Side-chain changes in a minibinder against a Pseudomonadota tail protein

The target was a tail protein from Pseudomonadota, or possibly one domain of it: MNNDTQNSAIIELDEPIKRGDNFITSLTVRKPKAGALRGISLIELANLNVSALQIVLPRITEPTLTAHDIANMDPADLLAVGAEVAGFLASKADRLSVSPAK

The starting binder was a helical miniprotein of 87 residues: SALEAALERQRELQRRLERRAGRGDKKTERAVEAAGIVYLFNKRLIRELGDEMSEEERRELLEAMEEEIEFRRELLRRLERRARRRQ

Co-folded model of the target and the binder:
Amino acid sequence: MNNDTQNSAIIELDEPIKRGDNFITSLTVRKPKAGALRGISLIELANLNVSALQIVLPRITEPTLTAHDIANMDPADLLAVGAEVAGFLASKADRLSVSPAK
Amino acid sequence: SALEAALERQRELQRRLERRAGRGDKKTERAVEAAGIVYLFNKRLIRELGDEMSEEERRELLEAMEEEIEFRRELLRRLERRARRRQ
Repeated sequence: MNNDTQNSAIIELDEPIKRGDNFITSLTVRKPKAGALRGISLIELANLNVSALQIVLPRITEPTLTAHDIANMDPADLLAVGAEVAGFLASKADRLSVSPAK
Repeated sequence: SALEAALERQRELQRRLERRAGRGDKKTERAVEAAGIVYLFNKRLIRELGDEMSEEERRELLEAMEEEIEFRRELLRRLERRARRRQ
């Protein structure tokens, strides 16, 4: 068993994203590594600020979302995807907080 | 402090969101859970690392929290409109 709780999450979209003749109906959101956070305020990201999400999500989604996709996403879908990112960050903070003597 | 006041606003809005979640669809429930995760992250950040943050970092956190609070209020308005339509 790896030492991480979860490395990715699958999100079902309420509003599928059109891609050519097909639709993206679900996304895999990967846990961001430090390189994926380059150029992003972690504070803005943890608070799901839109500007941070438009930078990080193209780096960690499969299929890869574009800034255009993100700008046109249903708000509830965007919040759900962003929340998985915040959950990845909070899970690390949870582990640190339960070991306060360190 | 301003951060603790913002955190309390997030907590209050979270309680209201959770009361609405059981009457929403699955996407709405995930969105409400997401808002809870943001609150929990900010609570831990402020309690665990708040004294180590510079004044600029505290200002940045406050501004980021205020943006999220407005997004949370928008989600709550959406849920309240849906509950009215089901009456």

Every structure and binding outcome here came from computational prediction, and none was measured.

The site was largely helical. In one target stretch, the polar N47 and N49 lay among I43, A46 and L48. A second offered a nonpolar surface of L79, A83, A86 and A90, with the acidic D77 and D94 at either end. The binder laid its second helix along that surface, its K27 forming a salt bridge to target D77 and its R44 another to target D94. Its third helix reached target I43, N47, N49 and L79. Each mutant was made from, and compared with, the best design so far, which I will call the incumbent.

We began with Q10→L/L61→M, which was predicted to be harmful. In the binder's first helix, Q10 had only grazed target N47, while L61 in the third had rested against target I43. The mutant could not be placed reliably on the target, leaving no new contacts to inspect. Either the loss of a polar amide or the swap of leucine for a more flexible chain might have been responsible. The starting design stayed.

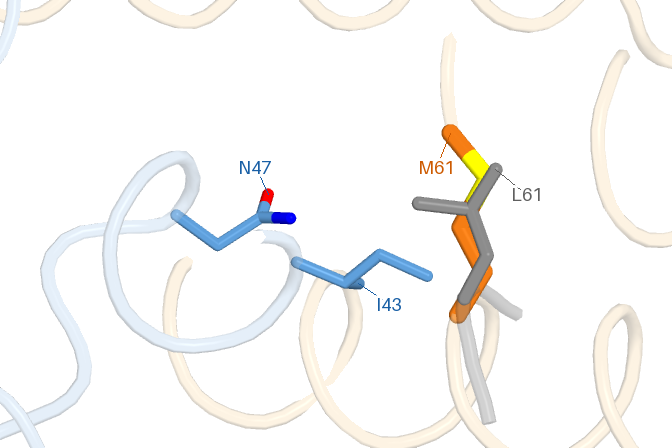
Binder L61→M is shown near target I43 and N47, with the old side chain gray, the new one orange and target residues blue. Here and below, any dashes link polar atoms that lie close in one sampled model; the description keeps to bonds found in a majority of the models.

Next came I37→Y in the second helix, and it was predicted to be helpful. Isoleucine had touched target A86 alone. Tyrosine kept that contact and extended over G87, A90, D94, R95 and V98. Alanine and glycine leave room on a helix surface, and the ring plausibly covered space that isoleucine could not reach. Elsewhere, binder K27 met target A80, binder R30 gained a salt bridge to target E84, and binder E67 gained a hydrogen bond to the backbone of target V50. This mutant became the incumbent.

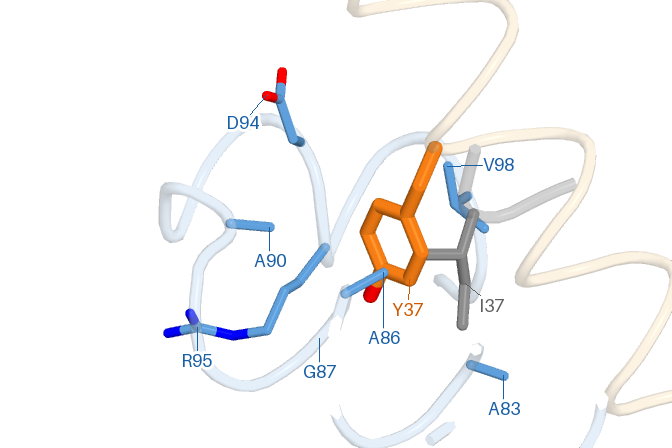
Binder I37→Y is shown with target A83, A86, G87, A90, D94, R95 and V98.

For K43→R, further along the same helix, the prediction was a harmless change with no real gain. Neither lysine nor arginine made a lasting contact with the target, so exchanging one positive side chain for another presumably altered little at the interface. The incumbent kept its lysine.

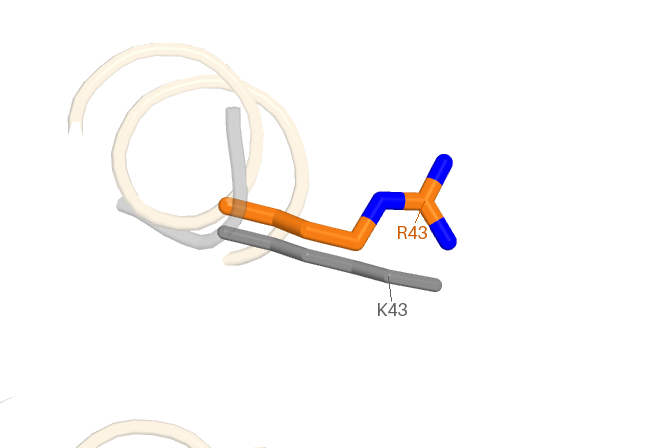
Binder K43→R is shown with no target residue close enough to draw.

A64→V, in the third helix, was predicted to be very harmful. Alanine had sat against target N47 while its backbone formed a hydrogen bond to target N49. Valine touched target I43, E44 and N47, but the backbone bond was gone. Nearby, binder E67 lost its bond to the backbone of target V50 and bonded to N49 instead. Valine branches right beside the main chain, and its bulk may have disturbed a close approach to this loop. Alanine stayed.

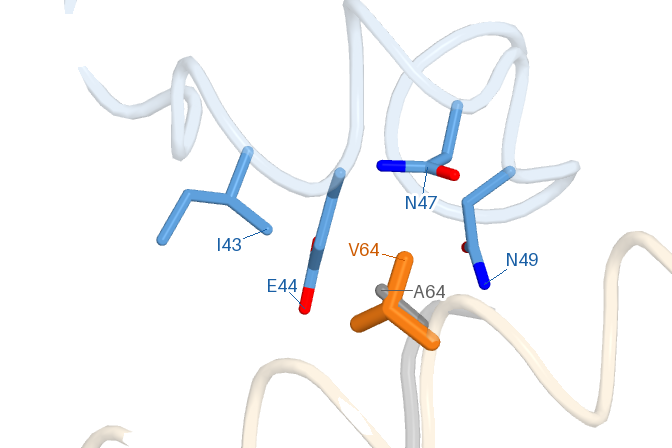
Binder A64→V is shown beside target I43, E44, N47 and N49.

Further down the third helix, L75→Y was computed to be helpful. Leucine had lain against target P75 and A76, and tyrosine added L79. A broad ring suits a surface made of proline, alanine and leucine, so fuller coverage was a likely reason. Binder A64 also picked up target E44, while binder Y37 let go of target D94. The new incumbent carried both Y37 and Y75.

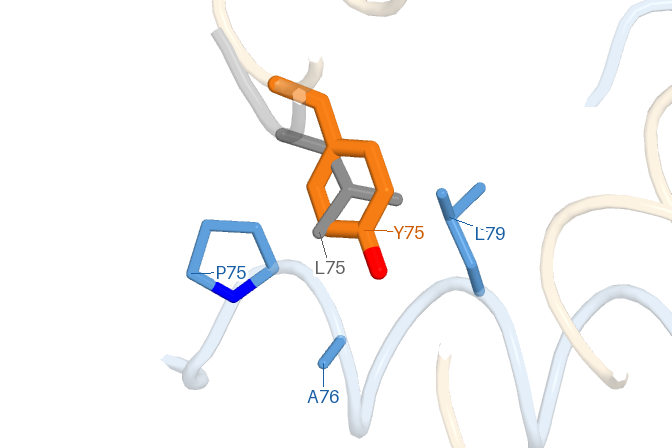
Binder L75→Y is shown with target P75, A76 and L79.

At the same position, Y75→Q drew a harmful prediction. Glutamine retained target L79 but lost P75 and A76. On the neighbouring helix, binder K27 came away from target D14 and A76, and binder R30 from target A80. Reaching L79 was apparently not enough, and a narrow, polar side chain seemed a poor replacement for a ring on this nonpolar patch. Tyrosine was retained.

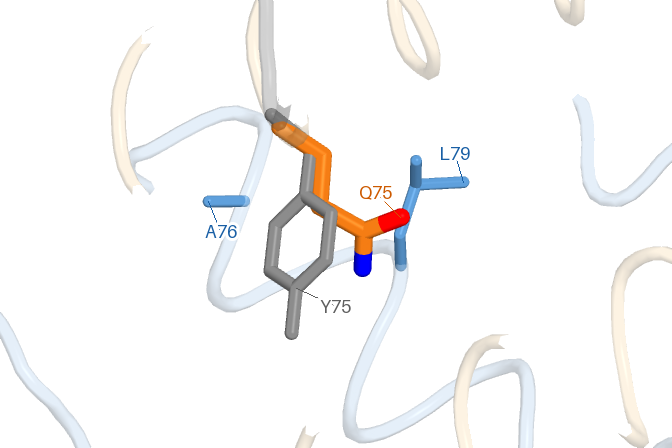
Binder Y75→Q is shown near target A76 and L79, with the old binder laid onto the new pose.

E68→M, also in the third helix, was predicted to be strongly harmful. Glutamate and methionine both lay against target N47, and the only losses were elsewhere, between binder A64 and target E44 and between binder Y75 and target P75. Those changes did not readily explain so large an effect. One possibility was that the amide of target N47 preferred a polar neighbour. The mutation was dropped.

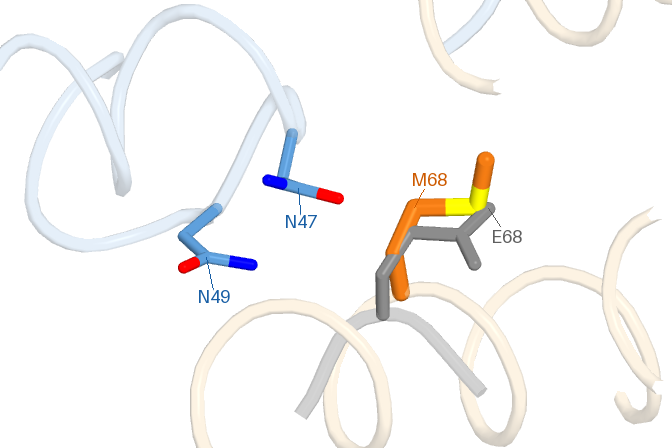
Binder E68→M is shown beside target N47 and N49.

The pair Y37→I/N42→I, both in the second helix, came out as very harmful in the prediction. Binder Y37 had covered target A86, G87, A90, R95 and V98, and binder N42 had formed a hydrogen bond to target N47. With both replaced, no dependable arrangement of the complex emerged. One mutation undid an earlier gain and the other removed a hydrogen-bonding group, so both could have contributed, and this mutant could not separate them. Neither was kept.

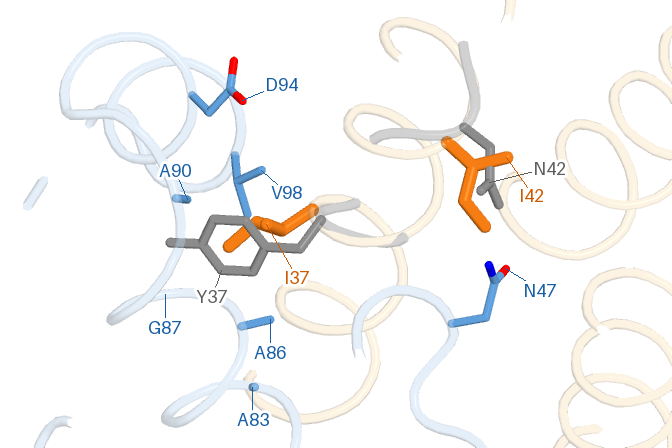
Binder Y37→I/N42→I is laid onto the earlier design's pose, with target residues including N47, A86, A90 and V98.

N42→R on its own was predicted to be severely harmful. Where asparagine had bonded to target N47, arginine left the binder without a trustworthy docked position, even with Y37 present. Arginine can donate hydrogen bonds too, but it is much longer and carries a charge. The result suggested that this position depended on the short reach and neutral amide of asparagine, which remained in the incumbent.

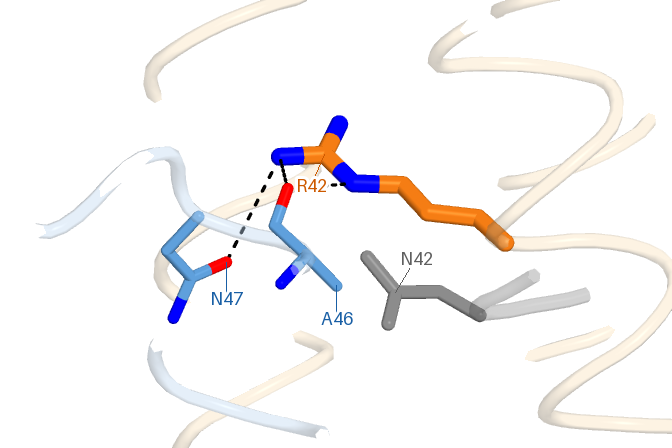
Binder N42→R is shown with target A46 and N47.

One helical turn away, V38→T was modelled as harmful. Valine had nestled against target N47 and L48. Threonine kept N47 and made a hydrogen bond to the backbone of target A46, but lost L48. Binder K27 and R30 also lost some packing, although binder R82 gained a salt bridge to target D14. Because threonine has nearly the shape of valine, with a hydroxyl replacing a methyl, the nonpolar contact was probably worth more than the new polar ones. Valine stayed.

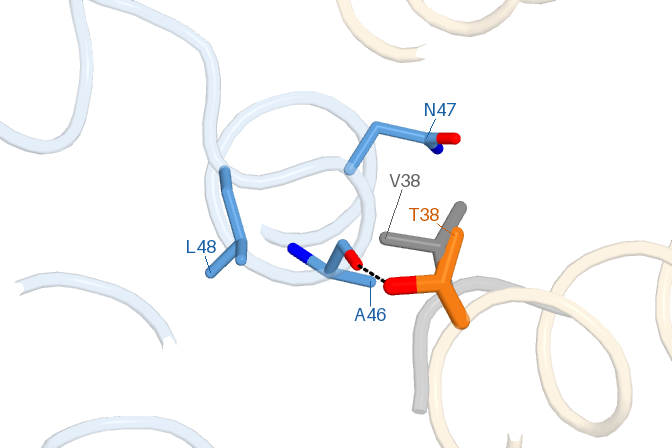
Binder V38→T is shown with target A46, N47 and L48.

The prediction for L40→K/E57→S was that it would be harmful. In the second helix, L40 had leaned on target D94, whereas lysine only brushed D94, S97 and V98 and formed no salt bridge despite the nearby acid. Binder position 57, in the third helix, had no stable target contact in either form. Lost packing at position 40 was the more visible explanation, but serine also favors helices less than glutamate, and neither mutation was tested alone. The incumbent held.

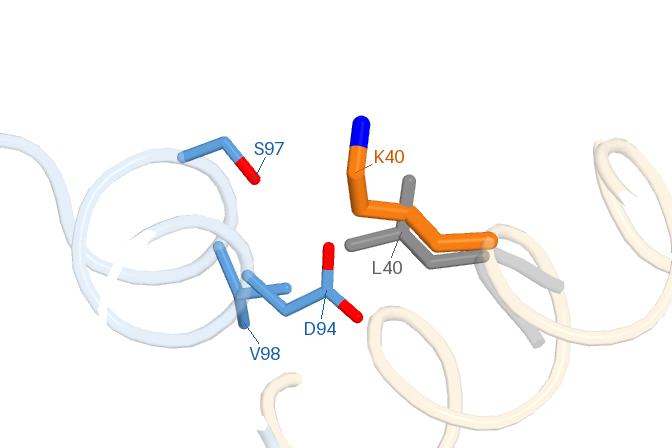
Binder L40→K is shown near target D94, S97 and V98.

Back in the third helix, A64→Y was predicted to be highly harmful. Tyrosine preserved alanine's contacts with target I43, E44 and N47, kept the backbone bond to N49 and added packing against that residue. Meanwhile, target I43 lost binder L61 and met binder F41 and L45, and binder Y75 left target P75. The contacts alone did not account for the size of the penalty. Taken with the valine result, it suggested that this spot had little room for anything beyond a methyl group, so A64 remained.

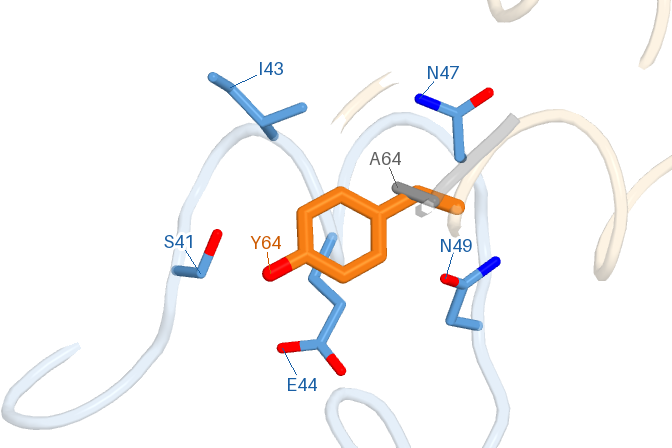
Binder A64→Y is shown with target S41, I43, E44, N47 and N49.

T28→A/R72→Q was predicted to be helpful. Binder position 28, in the second helix, made no persistent target contact before or after, and position 72, in the third, only skimmed target L79 as either residue. No contact was gained, and binder Y75 lost target P75, so the interface offered no clear explanation. Alanine may have steadied its helix, or removing a positive charge may have suited an arginine-rich binder, but the credit belonged to the pair. Both mutations joined the two tyrosines in the incumbent.

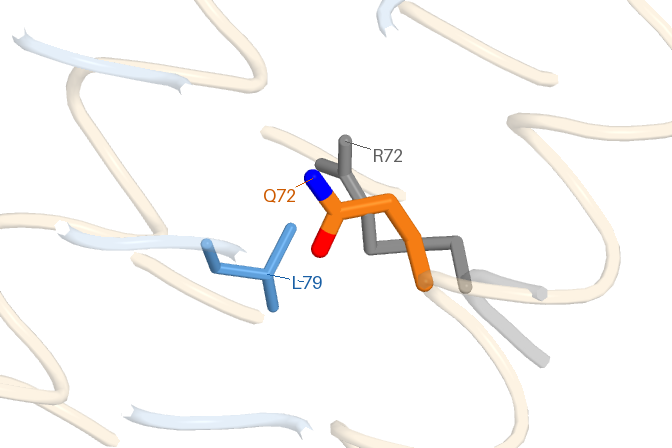
Binder R72→Q is shown near target L79.

With E68→Q, the computed effect was harmless, leaving the design about level. Glutamine lay against target N47 as glutamate had, although binder Q10 lost the hydrogen bond it made to N47 in the incumbent. Set beside the methionine mutant, this implied that a polar end mattered more at position 68 than a negative charge. With no gain, the incumbent kept E68.

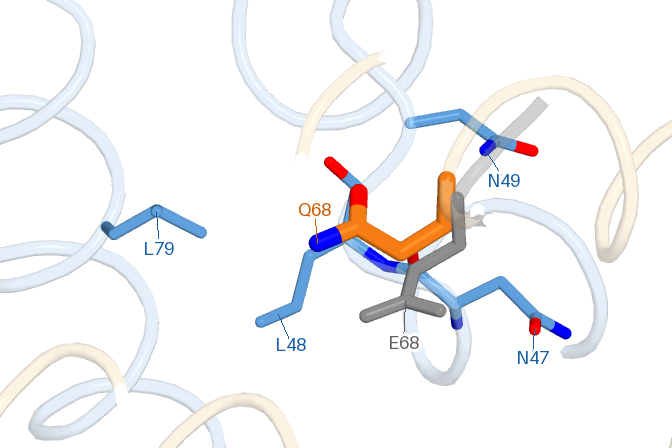
Binder E68→Q is shown with target N47, L48, N49 and L79.

A turn further along, F71→L was predicted to be harmless, though no improvement. Leucine reached the same target residues as phenylalanine, namely P75, L78 and L79. Elsewhere, binder R30 touched target I11 and binder F41 touched target L42. A sizeable nonpolar side chain appeared sufficient here, with or without a ring, and F71 stayed in place.

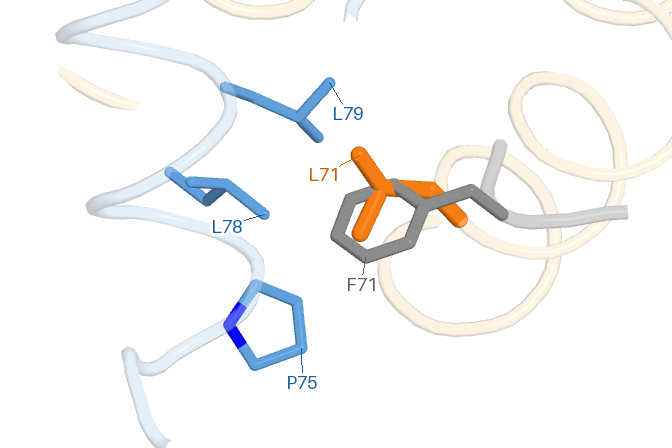
Binder F71→L is shown against target P75, L78 and L79.

Q10→Y/E33→A was predicted to be very harmful. At binder position 10, tyrosine formed a hydrogen bond to target N47, as glutamine had. In the second helix, E33 had pressed against target V98, bonded to S99 and formed a salt bridge with K102, and alanine retained only a faint touch on V98. Losing that hold on the target's C-terminal end was a plausible cause, although the bulkier residue at position 10 could not be cleared of blame. The pair was discarded.

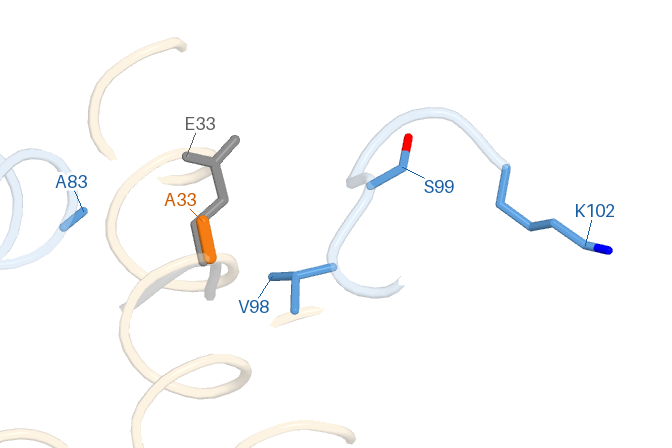
Binder E33→A is shown with target A83, V98, S99 and K102.

The best design overall therefore carried T28→A/I37→Y/R72→Q/L75→Y. It was predicted to be far better than the starting binder, and its interface was modelled with confidence. Its sequence was: SALEAALERQRELQRRLERRAGRGDKKAERAVEAAGYVYLFNKRLIRELGDEMSEEERRELLEAMEEEIEFQREYLRRLERRARRRQ

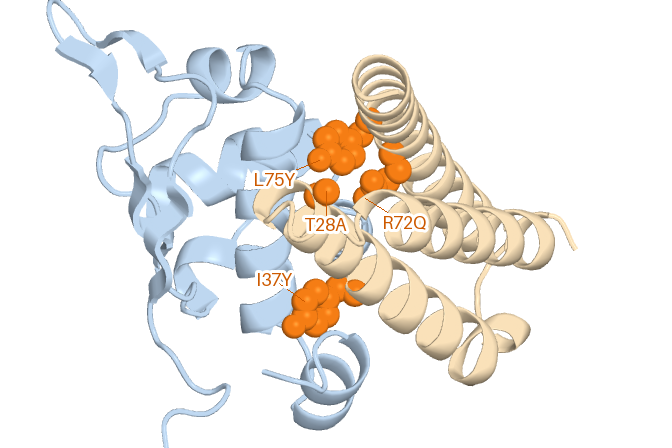
The whole final complex is shown with the target pale blue, the binder pale orange and the side chains that differ from the start as orange spheres.

So what did this target want from a binder? On its nonpolar surfaces, the predictions favored broad coverage, with tyrosine at binder position 37 over target A86, G87 and A90, and tyrosine at 75 against target A76 and L79. They preferred valine at binder position 38 and accepted either phenylalanine or leucine at 71. Around target N47 and N49, they favored a close, polar fit, with the binder supplying asparagine at 42, alanine at 64, and glutamate or glutamine at 68.

At the edges, the favored design paired binder K27 with target D14 and D77, and binder R30, E33, R44 and R78 with target E84, K102, D94 and D74, respectively, though none of these salt bridges was tested alone. Support for the binder's A28 and Q72, and for keeping its Q10, E33, L40 and L61, came only from paired mutations. On the binder, the predictions argued against added bulk at 64, arginine at 42, methionine at 68, and polar replacements such as threonine at 38 or glutamine at 75, even when a mutant made contacts that the incumbent lacked.